# Tuning a helical minibinder against a Bacillaceae thioredoxin family protein

The binder covered a patch on a thioredoxin family protein from Bacillaceae where a helical stretch meets neighbouring loops. This surface mixed small nonpolar residues and an aromatic side chain with several positively charged ones. The binder was a helical miniprotein of 77 residues.

Target sequence: MINIEKIEEIDSFIDENELAFFYVSQPNCGVCRALLPKVKDLLKDYPKIKSAYVNTDLIPEVAEKFSVFTIPVLLLYVEGKEMLRKARFVSMDELEYEISKLYRLFYS

Starting binder sequence: SRAWEKLIEALKEVAEKYKDTNPELVERLEKIADIAEEEKDAEKVAEQLDDIFEEIDDLDDEIEEDVIELMALLFAL

This is the structural model for those sequences.
């Protein structure tokens, strides 16, 4: 999972990767801190998904760009299109189901 | 309901763990357990758990890990 430090890197990341995943967060967010390791572990099973961490304190423009109103927000872009969005209290079972479905459809 | 029961039990278990060493943390966790039991409001419990990091001085790594694990149980609600 790479760290995105500038707003223009987001569009580059989407364009450069067939499957681009964003973890939108802040350092002092307990829910974000608790969820992040679970998401990292999940993504180990999906190596074609390239992932990035986005700190909204560092890049406040992200809130408008992604229409983010709470954190954490999980986004999956497939060939430049937002195909998955989960926010705040994320069910890992639902997240894995949706990711696995999109992953299979793209690579089957 | 099972997920709420597990969260409430975990809050009380962590409070018992620190009952002799961090009474301020224990008082806070027992209050959070009462809130969880009475209101069953995940956002309010999350806010109360976050407040532990701001309001209780000199938290060690073990306490922080335990609080983060309590936070993780919110994802099952």
């Amino acid at each position: 999972m790479i760290n995105i430090e500038k707003i223009e890197e987001i569009d580059s990341f989407i364009d450069e990767n067939e499957l681009a995943f964003f973890y939108v967060s802040q350092p002092n967010c307990g829910v974000c801190r608790a969820l992040l390791p679970k998401v990292k572990d999940l993504l180990k099973d999906y190596p074609k998904i390239k992932s990035a961490y986005v700190n909204t304190d560092l890049i406040p423009e992200v809130a408008e760009k992604f229409s983010v109103f709470t954190i954490p927000v999980l986004l999956l872009y497939v060939e430049g299109k937002e195909m998955l969005r989960k926010a705040r209290f994320v069910s890992m079972d639902e997240l894995e189901y949706e990711i696995s479905k999109l992953y299979r459809l793209f690579y089957s | 309901s099972r997920a709420w029961e597990k969260l409430i039990e975990a809050l009380k278990e962590v409070a018992e763990k620190y009952k002799d060493t961090n009474p301020e943390l224990v008082e806070r966790l027992e209050k959070i357990a009462d809130i969880a039991e009475e209101e069953k409001d995940a956002e309010k419990v999350a806010e109360q758990l976050d407040d532990i990091f701001e309001e209780i001085d000199d938290l060690d790594d073990e306490i922080e890990e335990d609080v983060i694990e309590l936070m993780a149980l919110l994802f099952a609600l």

All structures here were computed, and every verdict reflects a prediction about the interface, not a measured affinity.

At the start, binder helix 3 lay against target R88 and F89 and reached the backbone of G30. Binder helix 4 covered target G30, V31, R33, A34, L35 and K38, and also met F89. Each candidate was made from, and compared with, the baseline, meaning the best design up to that point.

## 1. F75L

Binder F75, on helix 4, rested against target V31, A34, L35, K38 and F89. Changing it to leucine gave a poorer predicted binder, which could not be placed on the target with confidence. Leucine is still hydrophobic, but it probably could not span the patch that the broad ring had covered. F75 stayed.

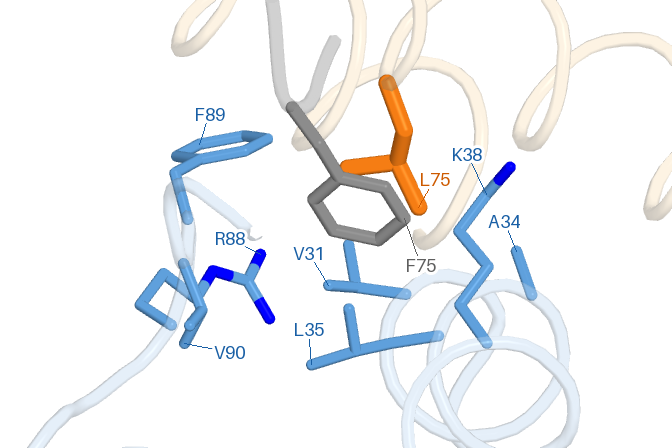
F75L near target V31, A34, L35, K38 and F89, with the old side chain in gray, the new one in orange and target residues in blue. In every panel, a dashed line is a polar contact in that particular model; the description keeps to bonds found in a majority of the models.

## 2. A42E

This mutation put glutamate in place of binder A42, a helix 3 residue that touched target F89. It was predicted to be deleterious and was dropped. No dependable binding mode emerged, though a longer, charged side chain would plausibly be a poor neighbour for a nonpolar ring.

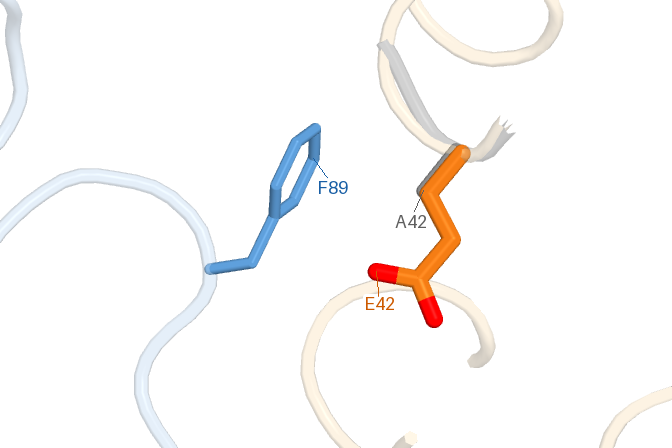
A42E beside target F89, with the candidate laid onto the earlier design's pose.

## 3. D50L

Binder D50, on helix 3, formed a hydrogen bond to the backbone of target G30. With leucine there, the candidate was a poorer predicted binder, and its position on the target was uncertain. A leucine side chain cannot make that hydrogen bond, which may account for the result. The aspartate was retained.

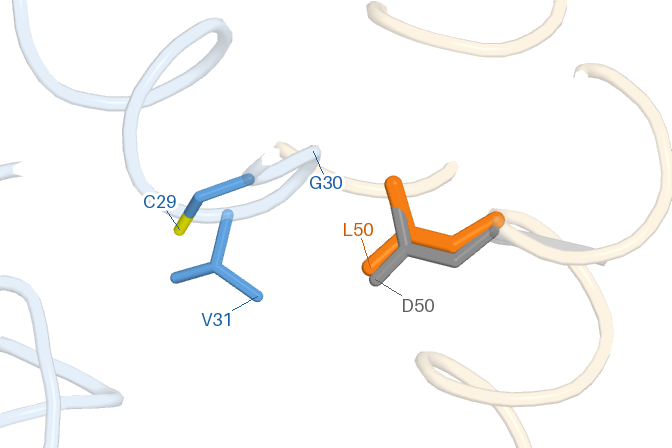
D50L overlaid on the earlier pose, next to target C29, G30 and V31.

## 4. A46Y

Tyrosine replaced binder A46, whose methyl group on helix 3 met target F89. The change was predicted to be deleterious, so the baseline stood. There was no reliable complex to inspect, but a large, rigid ring may have been too much for the space between the helix and the target.

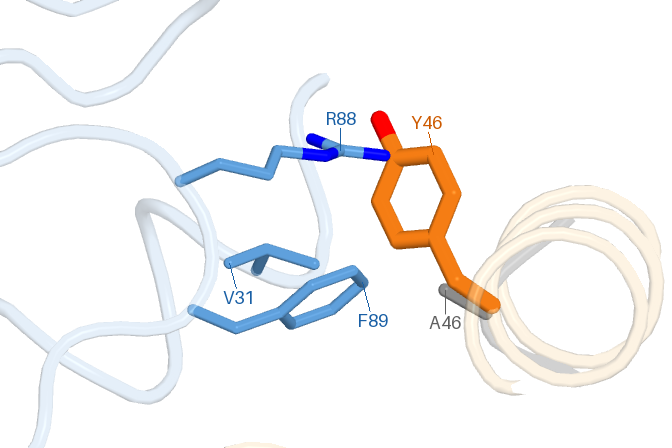
A46Y placed on the earlier pose among target V31, R88 and F89.

## 5. E43Y

Binder E43, on helix 3, made a salt bridge with target R88 and leaned on F89. Swapping it for tyrosine produced a poorer predicted binder, which was set aside. Its docking was unresolved. Losing the negative charge opposite the arginine was one possible cause, and the added bulk was another.

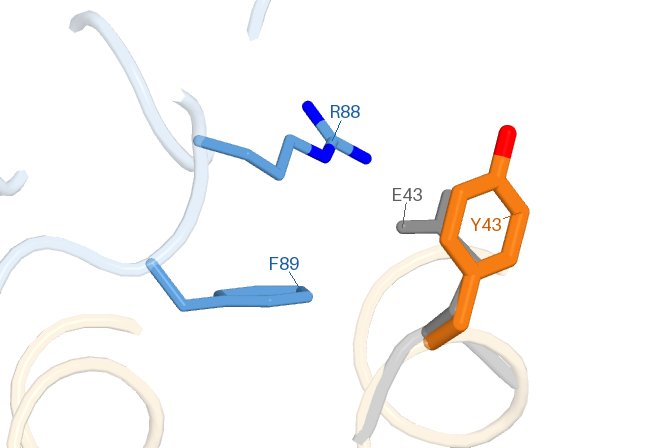
E43Y with target R88 and F89, superimposed on the earlier pose.

## 6. M71F

On helix 4, binder M71 lay across target G30, V31 and A34. Phenylalanine at this position was predicted to be deleterious, and left no well-defined arrangement of the two proteins. Methionine can bend to follow a surface of small residues, which a stiff ring probably could not do. M71 was kept.

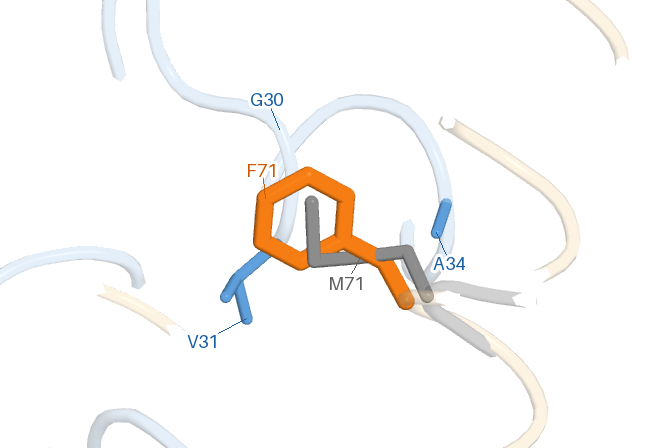
M71F facing target G30, V31 and A34.

## 7. A42F

Binder A42, in contact with target F89, was changed this time to phenylalanine. The candidate was a poorer predicted binder and was discarded. It had no trustworthy placement, so there was no evidence of ring stacking. Since both glutamate and phenylalanine fared badly here, limited room was a simpler explanation than charge alone.

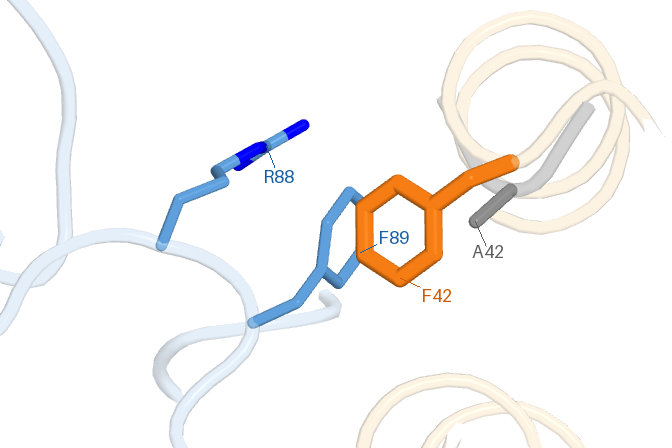
A42F set onto the earlier pose near target R88 and F89.

## 8. D57K

Binder D57 sat in a loop and had no consistent contact with the target. Reversing its charge with lysine gave a far better predicted binder, which became the baseline.

K57 itself only grazed target N28, but the contacts along helix 3 were rearranged. Binder E47 gained a salt bridge with target R88 and contact with F89, while binder D50 settled against target V31. In exchange, binder A42 left target F89, binder E43 lost its bridge to R88, and D50 gave up its hydrogen bond to target G30. The lysine's faint contact hardly explained so large a gain. Reducing the negative charge of an acidic stretch of the binder may have favored a different seating of the helix.

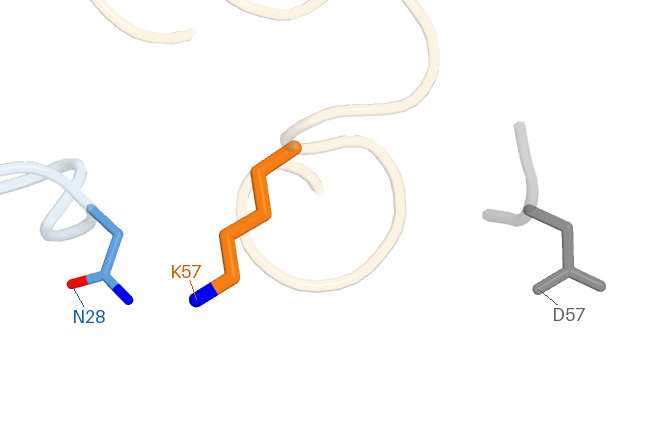
D57K near target N28, with the old binder laid onto the new pose.

## 9. E47D

In the new baseline, binder E47 paired with target R88 and lay against F89. Shortening it to aspartate was predicted to be deleterious. The salt bridge survived, but the contact with F89 disappeared, as did that between binder D50 and target V31. Glutamate's extra methylene apparently supplied reach and packing that charge alone could not, and E47 stayed.

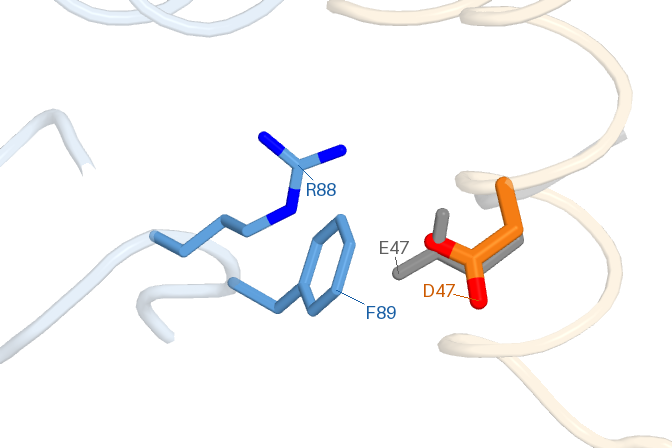
E47D alongside target R88 and F89.

## 10. F75Y

Binder F75 now touched target V31, A34 and L35, and its backbone was hydrogen bonded to that of target M92. Adding a hydroxyl to make tyrosine yielded a poorer predicted binder, so the baseline was unchanged.

Y75 contacted target A34, L35, K38, V90 and M92, but lost V31 and the backbone hydrogen bond. Elsewhere, binder K57 gained a hydrogen bond to the backbone of target N28, and binder I68 reached target G30. The hydroxyl may have pushed the ring out of its preferred nonpolar seat, at a cost the new contacts did not repay.

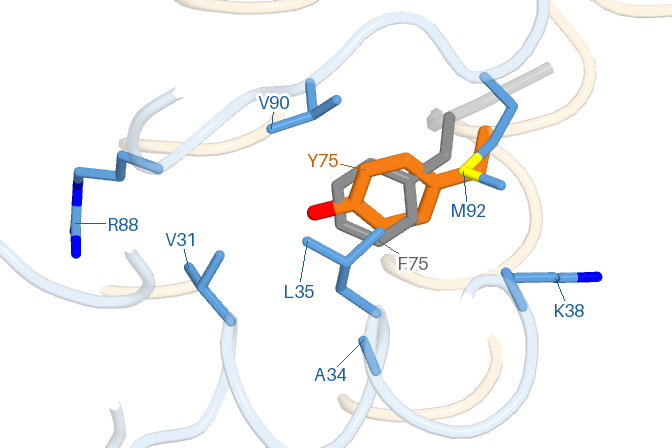
F75Y among target V31, A34, L35, K38, V90 and M92.

## 11. L74V

Binder L74, on helix 4, had touched target F89 at the start but had no lasting target contact in this baseline. Trimming it to valine was predicted to be beneficial, and D57K/L74V became the baseline. V74 made no persistent contact either, although binder I68 gained one with target G30. The benefit was presumably indirect, perhaps because a smaller side chain let helix 4 sit differently.

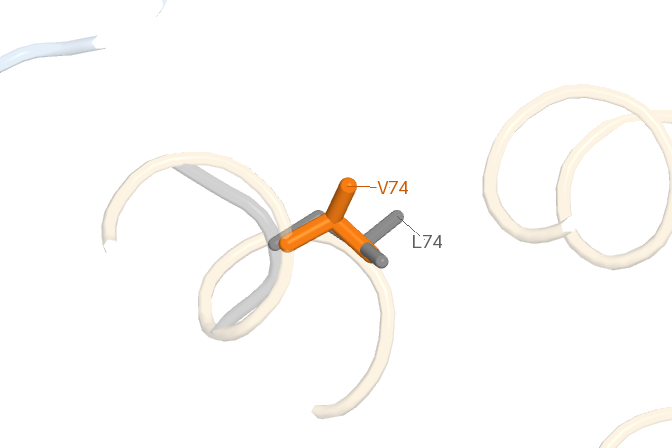
L74V, with no target residue close enough to be drawn.

## 12. M71Y

Binder M71, still spanning target G30, V31 and A34, was mutated to tyrosine. The result was a far poorer predicted binder with no credible docked structure, and it was dropped. Together with M71F, this suggested that the close approach to the target helix suited a slender, flexible side chain better than an aromatic one.

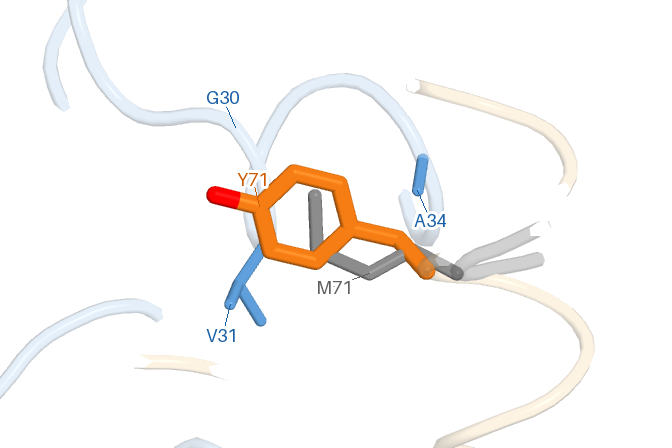
M71Y opposite target G30, V31 and A34.

## 13. E64D

Binder E64, on helix 4, both lay along target R33 and formed a salt bridge with it. Aspartate here was predicted to be strongly deleterious. D64 kept the bridge but not the packing, and binder M71 lost touch with target G30. As at position 47, length seemed to matter along with charge, possibly because reaching the arginine with a shorter side chain displaced the helix. E64 was retained.

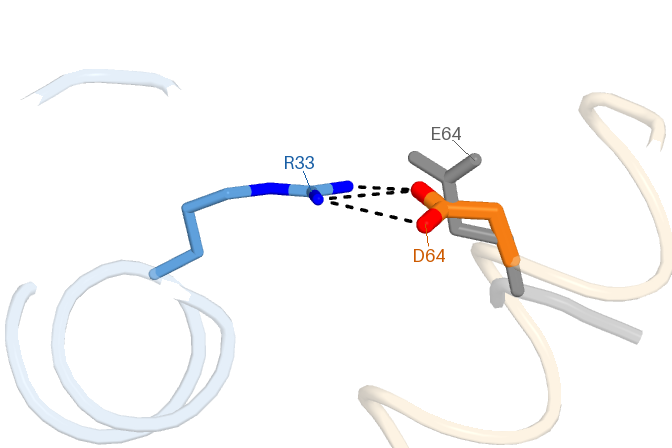
E64D next to target R33.

## 14. E54R

Arginine replaced binder E54, a helix 3 residue that only brushed target N28. This candidate was a poorer predicted binder and was not carried forward. R54 made fuller contact with N28 but brought its positive charge near target R88. Binder D50 regained its hydrogen bond to target G30, while binder F75 lost its backbone bond to target M92. Repulsion between the arginines was a likely contributor.

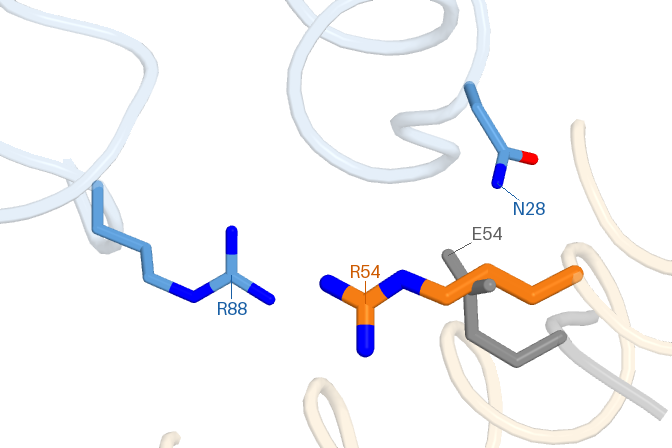
E54R with target N28 and R88.

## 15. A46Y

Binder A46 still touched target F89, and tyrosine was now tried there on the D57K/L74V baseline. The mutation was predicted to be strongly deleterious and was rejected. Once more, no convincing complex formed in the model, suggesting that the intervening changes had not made room for this ring.

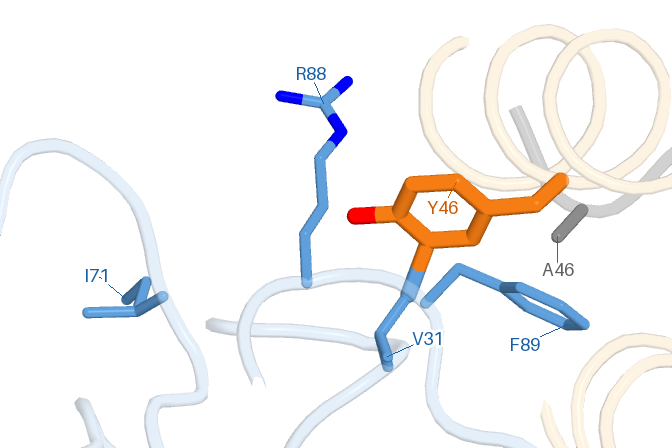
A46Y surrounded by target V31, I71, R88 and F89.

## 16. A46L

The same binder alanine, resting on target F89, was changed to leucine. This made a far better predicted binder, and A46L/D57K/L74V became the baseline.

L46 reached both target V31 and F89. Binder A42 and V74 also came into contact with F89, while binder E47 lost its contact with that ring. Leucine probably filled a hydrophobic gap that alanine had left open, whereas tyrosine may have been too long, rigid or polar for it.

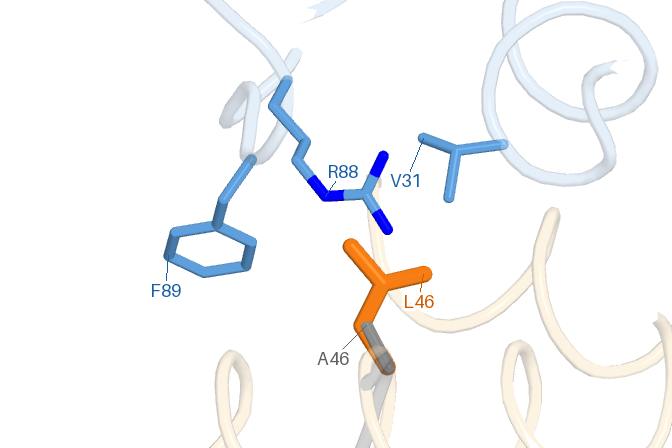
A46L near target V31, R88 and F89.

## 17. K31D

Binder K31, on helix 2, had no regular contact with the target. Its replacement by aspartate was predicted to be roughly neutral, and the baseline was kept. D31 did not engage the target either, consistent with a position outside the interface where a charge reversal mattered little.

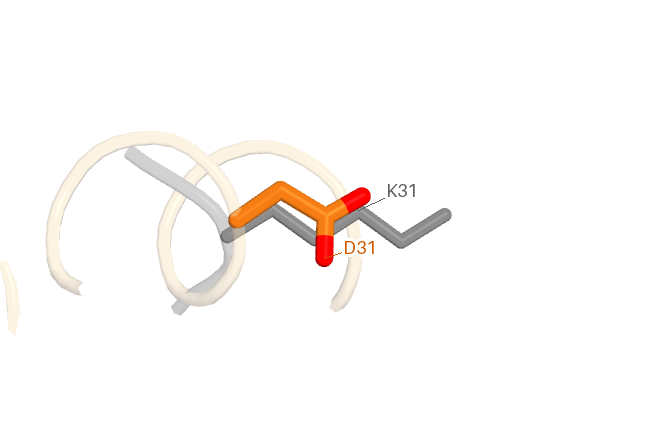
Binder mutation K31D, with no target residue near enough to appear.

## The final design and what the target wants

The best design overall was A46L/D57K/L74V, a far better predicted binder than the start, with a confidently modelled interface.

Final binder sequence: SRAWEKLIEALKEVAEKYKDTNPELVERLEKIADIAEEEKDAEKVLEQLDDIFEEIKDLDDEIEEDVIELMALVFAL

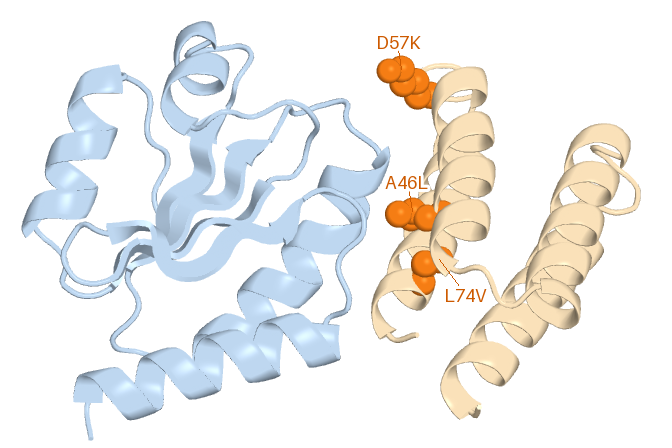
The whole final complex, with the target in pale blue, the binder in pale orange and the side chains that differ from the start as orange spheres.

The predictions favored a closely fitted hydrophobic core around target V31 and F89. On binder helix 3, that meant leucine at 46 to bridge those residues and a small alanine at 42. On helix 4, it meant flexible M71 over target G30 and V31, and F75 against target V31, A34, L35 and K38, with a backbone hydrogen bond to M92. Binder F53 and I68 also contacted target G30, though neither was varied.

Around that core, the predictions favored keeping the binder's acidic residues. In the final model, binder E64 paired with target R33 and binder D50 with target R88, and glutamate outperformed the alternatives tried at binder positions 43, 47 and 54. Lysine at 57 and valine at 74 were also preferred, probably for their influence on how the helices sat.

The changes to avoid were aromatic rings at binder positions 42, 43, 46 and 71, glutamate at 42, leucine at 50, leucine or tyrosine at 75, shorter acids at 47 and 64, and a positive charge close to target R88.